Student: How does a nanobody grip a site where an acidic strand sits among greasy side chains, with a loop and a helix nearby? It has to cover nonpolar surface without leaving polar groups unpaired. The target is a large ribosomal subunit protein uL6 alpha-beta domain-containing protein from Pentapetalae.

Target sequence: MLHFSSLPNRHHQQRLIIYMEAKFFRFLKIVGVGFKARAEAEGRLLYLKLGYSHEVELAVPPAVRVFCFKNNVVCCTGIDKDRVHQFAAAVRSCKPPEVYKGKGIMYIDEVIKKKEGKRSK

Starting nanobody: QVQLQESGGGLVQPGGSLRLSCAASGFTDDYPGWGWVRQAPGEGREWVSAISTSTGRTYYADSVKGRFTIARDNVKNTLYLLMDSLKSDDTAVYYCARGPIFFPGNDEHYDYWGQGTQVTVSS

Modelled complex:
């Protein structure tokens, strides 16, 4: 199965996989002062700085690779749709978006409904 | 089938030592967070210590730092908690837990839990 990734810069190491199978992507954005993400070990480790006492570390499963852009966007990609989405959900769970300030980790196409509830006067 | 089995708990005097063990089976590389959480009677859970199976990084809660040592045996797929200088405040059920995220200080991202082993420190 031939599949070609449109990701901007980190896809060369997966070229053989692209030619054989469909490619899946999930993008996350990280919103908050001082919040950062970085990928290490050629996309096999992801570190998140989210205001906790320690960085959060995620091991990226073999079917998934991660890339980070501008320290605040995480791309999860791979050949297995379920594995990519499962890993992206784990990343988001590290700091789910806040309803009032919008800080946290959210899917890039996710719409966060804010400022409802307490302001119903 | 994924399993975690704790052992090594018991009754010990203050200042004493214990070694807890947690044998794991069925886990893949997707589960780098491996650690110990304890719960005293009538209290919430308290994260104690964790190790990343991906990097070997270890962390300890301030309440046990310097007294407890977490260690992993990759061959036996077993996690240990070496507890020294035990105090009555350390009395609790100790749980081994494992999850997809190495998140020191957080017990909300563990997917699998053992059944617990009782540690009692009494004078």
């Amino acid at each position: 199965m031939l599949h070609f990734s449109s990701l901007p810069n980190r896809h060369h190491q997966q070229r053989l996989i692209i030619y054989m199978e469909a490619k899946f992507f999930r993008f996350l954005k990280i919103v908050g002062v001082g919040f950062k993400a970085r990928a290490e070990a050629e996309g096999r480790l992801l570190y998140l700085k989210l205001g906790y006492s320690h960085e959060v570390e995620l091991a990226v499963p073999p079917a998934v690779r991660v890339f980070c852009f501008k320290n605040n966007v995480v791309c999860c990609t791979g050949i297995d749709k379920d594995r990519v989405h499962q890993f992206a959900a784990a990343v988001r769970s590290c700091k789910p978006p806040e309803v009032y300030k919008g800080k946290g980790i959210m899917y890039i196409d996710e719409v966060i409904k804010k400022k409802e509830g307490k302001r119903s006067k | 089938q994924v399993q975690l089995q704790e052992s090594g708990g018991g009754l010990v005097q203050p200042g004493g030592s214990l070694r807890l063990s947690c044998a794991a089976s069925g886990f893949t590389d997707d589960y780098p967070g491996w650690g110990w959480v304890r719960q005293a009677p009538g209290e919430g859970r308290e994260w104690v210590s964790a190790i990343s199976t991906s990097t070997g990084r270890t962390y300890y809660a301030d309440s046990v730092k310097g007294r407890f040592t977490i260690a992993r045996d990759n061959v036996k797929n077993t996690l240990y908690l070496l507890m020294d200088s035990l105090k009555s405040d350390d009395t609790a059920v100790y749980y081994c837990a494992r999850g997809p995220i190495f998140f020191p200080g957080n017990d909300e991202h563990y997917d699998y839990w053992g059944q617990g082993t009782q540690v009692t420190v009494s004078s």

Tutor: We can compare each variant with the parent, meaning the best design so far. All structures and binding changes here are computed predictions, not measurements.

Student: The binder's F103, in CDR3, rests against target Y52, V56 and C94. Is F103->V likely to hurt the interaction?

Tutor: Yes, it is predicted to hurt. No reliable bound arrangement emerges, so I can only infer that a short, branched side chain suits this spot less than the ring does.

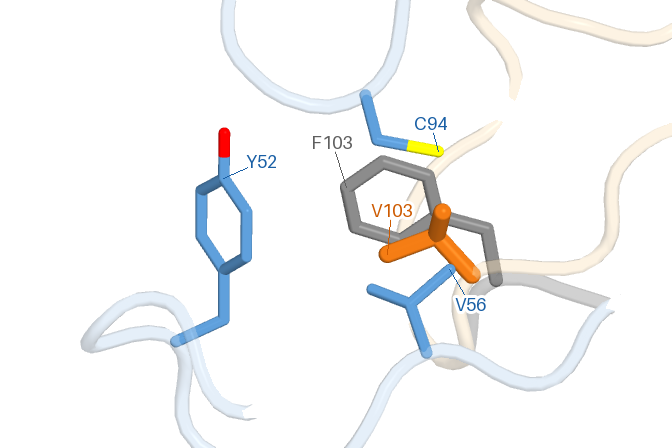
F103->V is laid onto the parent's pose beside target Y52, V56 and C94, with the old side chain gray, the new one orange and target residues blue. The close-ups each come from a single predicted structure, whose polar contacts are dashed; the text counts only contacts that most of the models share.

Student: Is F103->T, facing those same residues, harmful or helpful?

Tutor: Harmful, by prediction, and again the binder's placement is uncertain. Threonine branches at its beta carbon as valine does, so their shared shape may be the trouble.

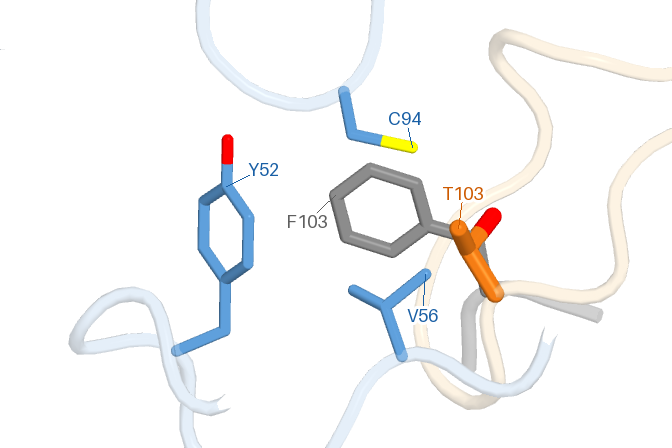
F103->T is shown with target Y52, V56 and C94.

Student: Does F103->S, which also takes the ring off that patch, leave the target bound more firmly?

Tutor: No, about as firmly in the model. Serine touches only target V56. Binder D30 loses its salt bridge to target R83, and binder I101 leaves target A90. Ring loss alone therefore cannot explain the earlier results; perhaps the loop tolerates an unbranched residue better. The parent stays.

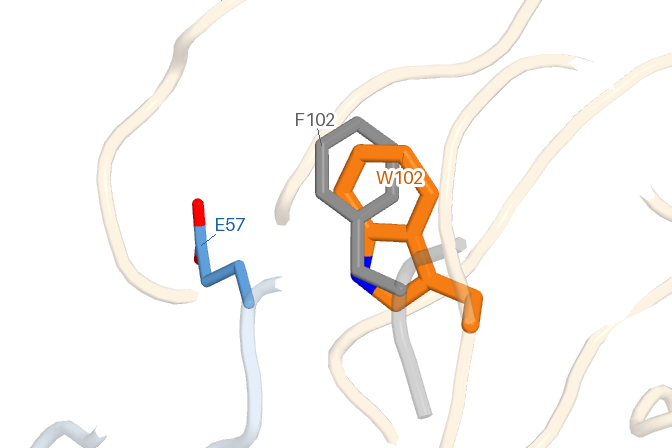
F102->W is shown with target E57.

Student: Before going on, can we place F102->W, which comes between the threonine and serine variants? Binder F102 lies against target E57, and their backbones share a hydrogen bond. Is tryptophan likely to hurt?

Tutor: Yes, predicted binding weakens, with no dependable pose. Tryptophan can make the same backbone bond, so its larger ring may be hard to fit. The serine variant that follows it is thus still built on the starting design.

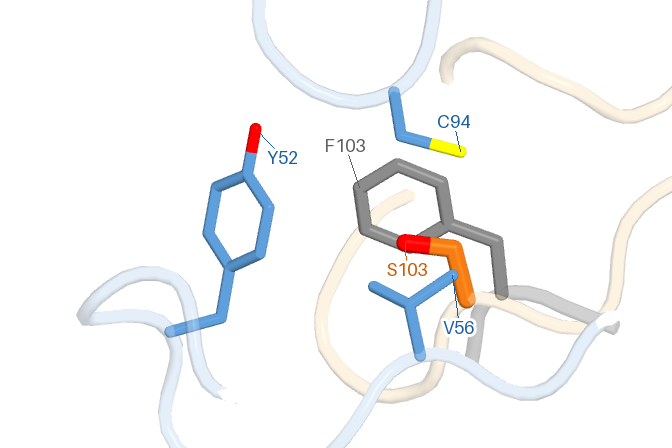
F103->S is shown with target Y52, V56 and C94.

Student: Binder H109 in CDR3 leans on the target's helical S93 and hydrogen-bonds to its side chain and backbone. Is H109->G harmful or helpful?

Tutor: Neither; the prediction is roughly neutral, and the parent stays. Glycine makes no lasting contact, and the bridge from binder D30 to target R83 disappears. Those interactions seem to contribute little in this parent.

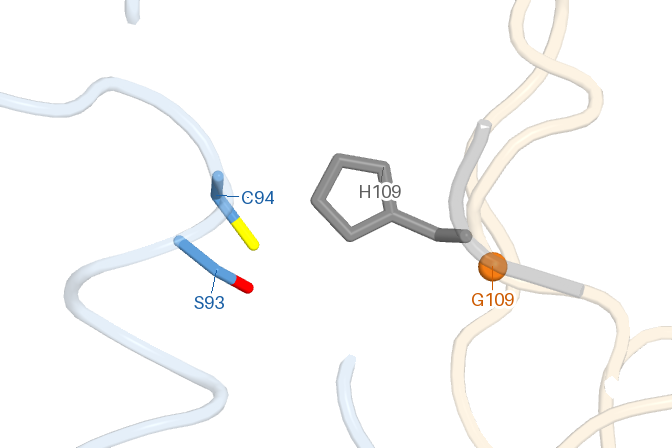
H109->G is shown with target S93 and C94.

Student: In CDR2, binder S52 hydrogen-bonds to target E57. Does S52->D hold the target more firmly?

Tutor: No, less firmly, according to the prediction, and no convincing complex forms. Aspartate is larger than serine and brings negative charge toward a glutamate, so both crowding and repulsion are plausible.

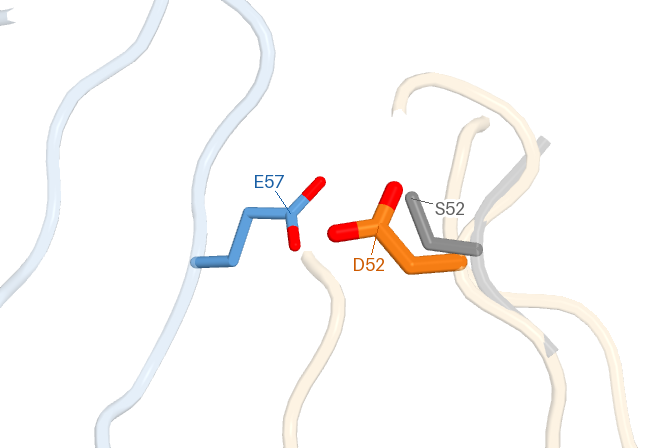
S52->D is laid onto the parent's pose near target E57.

Student: Binder P32 in CDR1 touches target A59. Is P32->M likely to hurt?

Tutor: No, predicted binding stays about the same. Methionine reaches target L45, E57, L58 and A59, while binder D30 loses target R83. The cost of ordering a flexible side chain may offset the wider coverage. It is not carried forward.

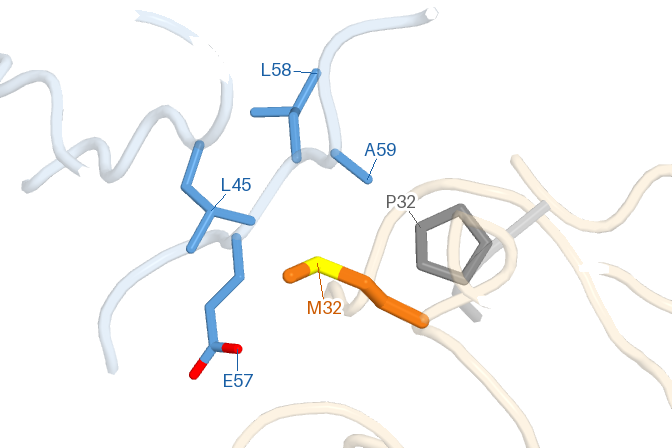
P32->M is shown with target L45, E57, L58 and A59.

Student: Binder P104 in CDR3 sits against H54 in the target's loop. Is P104->L harmful or helpful?

Tutor: Harmful in the model, which cannot place this variant reliably. Proline restricts the backbone, and that may hold CDR3 in a shape that fits the target.

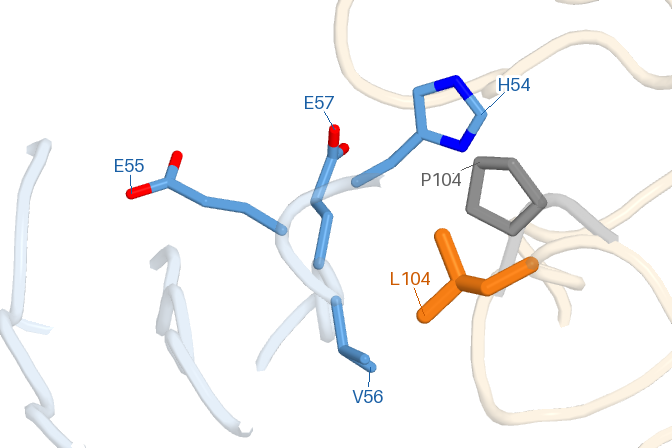
P104->L is laid onto the parent's pose near target H54, E55, V56 and E57.

Student: Back at binder P32, beside target A59, does P32->I give a firmer hold?

Tutor: Yes, a far firmer one is predicted, and this becomes the parent. I32 lies along target E57, L58 and A59. Binder T55 now meets target Y47, while target H54 gains packing from binder F103 and a hydrogen bond from the backbone of binder P104. The binder's D30 and I101 lose target R83 and A90, respectively. Isoleucine is less flexible than methionine and may cover the strand in a way that seats the other loops better.

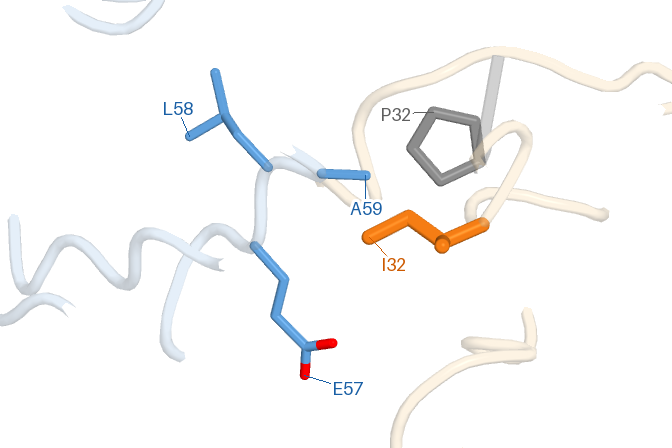
P32->I is shown with target E57, L58 and A59.

Student: In this parent, is S52->N likely to hurt, given the serine's hydrogen bond to target E57?

Tutor: Yes, the predicted loss is large. Asparagine still bonds to E57, but binder T55 loses its contacts with target Y47 and E57. Extra contact between binder H109 and target S93 does not compensate. Since a neutral replacement also fares badly, size probably matters here: the longer side chain may displace its neighbor.

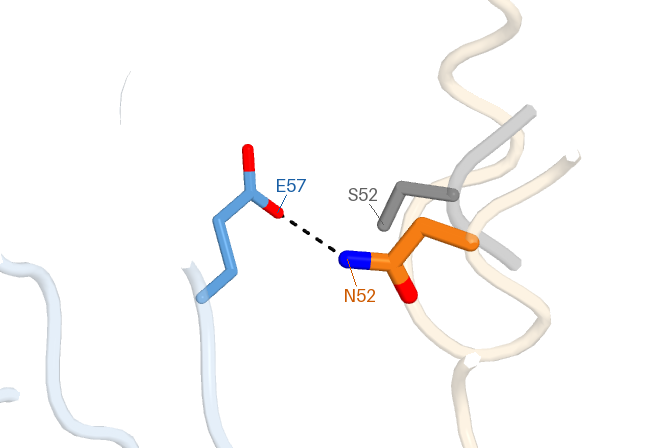
S52->N is shown with target E57.

Student: Binder F103 now touches target Y52, H54, V56 and C94. Is F103->V harmful or helpful in this setting?

Tutor: Very harmful, by prediction, with no trustworthy pose. Having isoleucine at binder position 32 apparently does not make valine acceptable here.

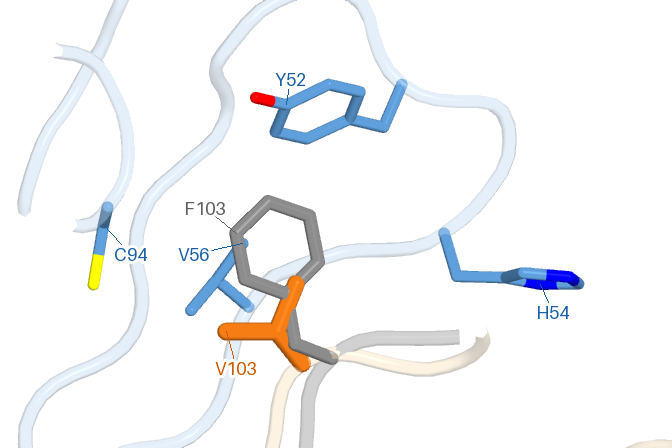
F103->V is shown with target Y52, H54, V56 and C94.

Student: Binder P104 presses on target H54 and bonds to it through its backbone. Does P104->N bind the target more firmly?

Tutor: No, far less firmly in the model, and the binder finds no settled position. Both a greasy and a polar replacement fare worse, which suggests that proline's ring and backbone shape are what count.

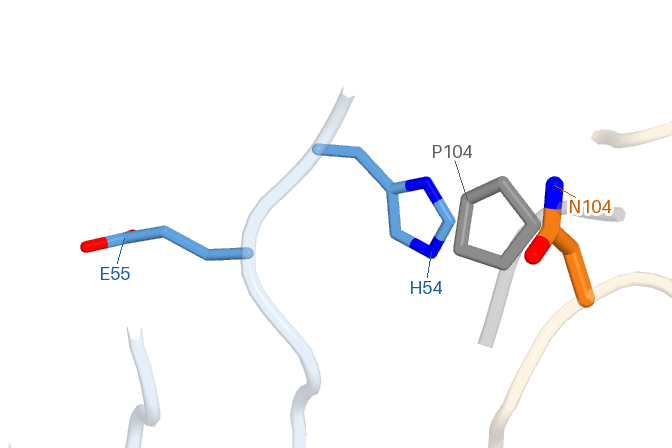
P104->N is shown with target H54 and E55.

Student: Would F103->I hurt? It keeps a hydrophobic residue where the ring meets target Y52, H54, V56 and C94.

Tutor: Yes, it is expected to hurt badly. Isoleucine retains only target Y52 and V56, and binder T55 loses target Y47 and E57. The binder's S54, I101 and H109 gain contacts with target E57, A90 and S93, respectively, without making up the loss. Hydrophobicity alone seems insufficient, and this is another beta-branched residue.

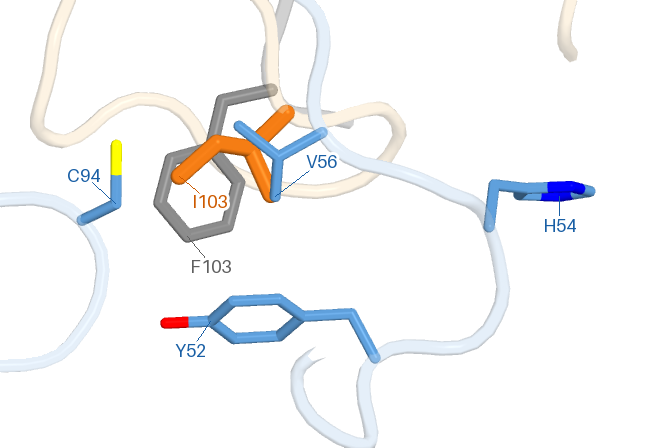
F103->I is shown with target Y52, H54, V56 and C94.

Student: Binder P100 in CDR3 only grazes target E57, L58 and A59. Is P100->R harmful or helpful?

Tutor: Helpful, the prediction says, and it joins I32 in the new parent. R100 forms a backbone-to-backbone hydrogen bond with target A59. Proline lacks an amide hydrogen, so replacing it may let the loop pair with the target's strand. No salt bridge appears, so the gain may owe little to arginine's charge.

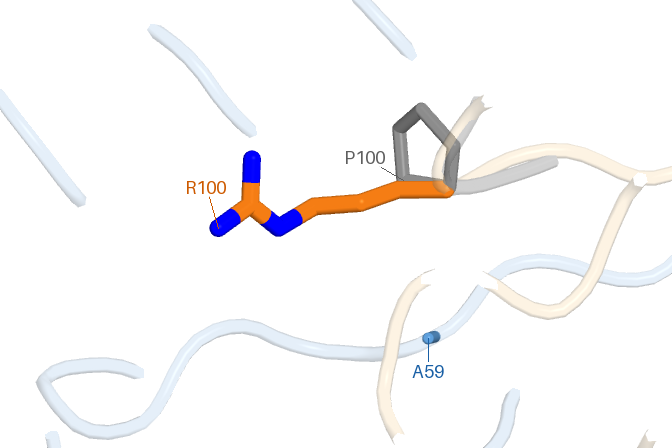
P100->R is shown near target A59, with the old binder laid onto the new pose.

Student: F103->Y adds a hydroxyl to the ring lying against target Y52, H54, V56 and C94. Is the target held more firmly?

Tutor: No, less firmly, as modelled. Tyrosine keeps target Y52, V56 and C94 and hydrogen-bonds to the backbone of C94, but loses H54. Accommodating the hydroxyl may shift the ring, or stripping its water may cost more than the bond repays.

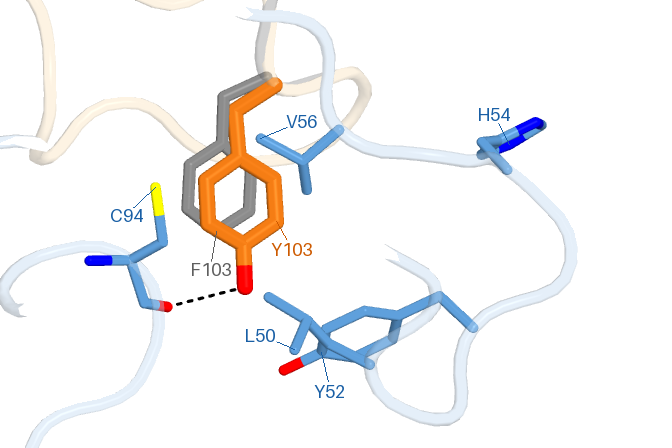
F103->Y is shown with target L50, Y52, H54, V56 and C94.

Student: Binder I32 covers target E57, L58 and A59. With R100 present, is reverting it by I32->P likely to hurt?

Tutor: Yes, predicted binding falls sharply. Proline touches only target A59, and binder T55 stops packing against target E57. Isoleucine's coverage of the strand seems to matter even with the added backbone bond.

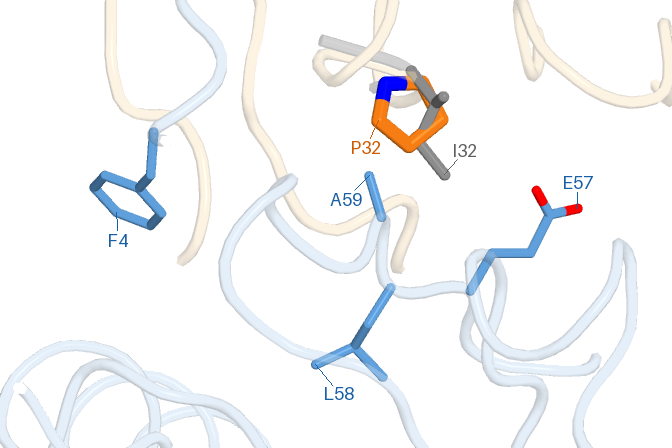
I32->P is shown with target F4, E57, L58 and A59.

Student: In the current parent, binder H109 hydrogen-bonds to target S93. Is H109->Y harmful or helpful?

Tutor: Helpful by prediction, and it is kept. Tyrosine bonds to both the side chain and the backbone of target S93. Its longer reach may give better geometry against the helix. Glycine's neutral result in the starting design suggests that histidine leaves this position underused.

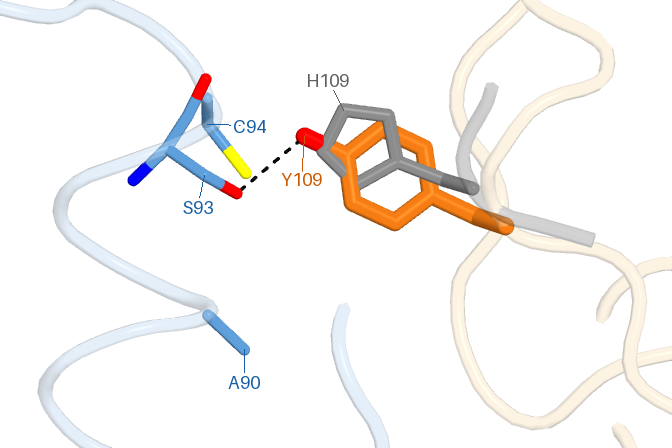
H109->Y is shown with target A90, S93 and C94.

Student: Which design comes out best overall?

Tutor: The one carrying P32->I, P100->R and H109->Y. It is predicted to bind far better than the start, with a confidently modelled interface.

Its sequence: QVQLQESGGGLVQPGGSLRLSCAASGFTDDYIGWGWVRQAPGEGREWVSAISTSTGRTYYADSVKGRFTIARDNVKNTLYLLMDSLKSDDTAVYYCARGRIFFPGNDEYYDYWGQGTQVTVSS

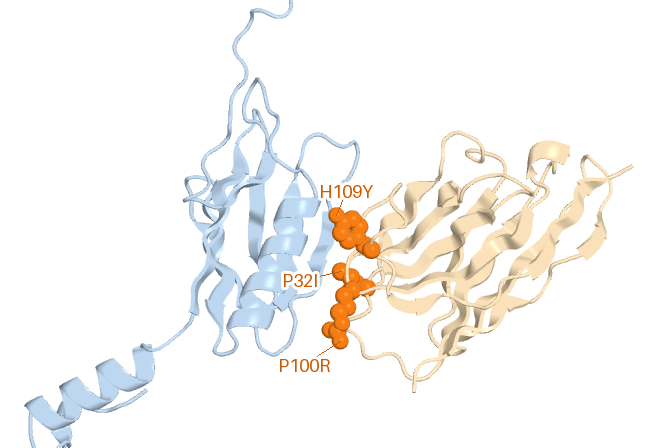
The whole final complex shows the target in pale blue and the binder in pale orange, with side chains that differ from the start as orange spheres.

Student: So what does this target want from a binder?

Tutor: The predictions favor pairing with its strand while covering the nearby nonpolar surface. Binder R100 and F102 make backbone bonds to target A59 and E57, and the compact, hydrophobic I32 lies alongside. The binder's small hydroxyl residues S52, S54 and T55 hydrogen-bond to target E57, while binder R57 forms a salt bridge with target E55.

For the patch formed by target Y52, H54, V56 and C94, they favor phenylalanine at binder position 103, followed by proline at 104, which joins binder Y59 against target H54. At the helix, they favor a tyrosine at binder position 109 that reaches target S93.

On the binder, they disfavor beta-branched residues or tyrosine at 103, tryptophan at 102, larger or acidic residues at 52, and giving up proline at 104. Proline is the poorer choice at 32 and 100, where the modelled interface benefits from wider packing and a backbone free to hydrogen-bond.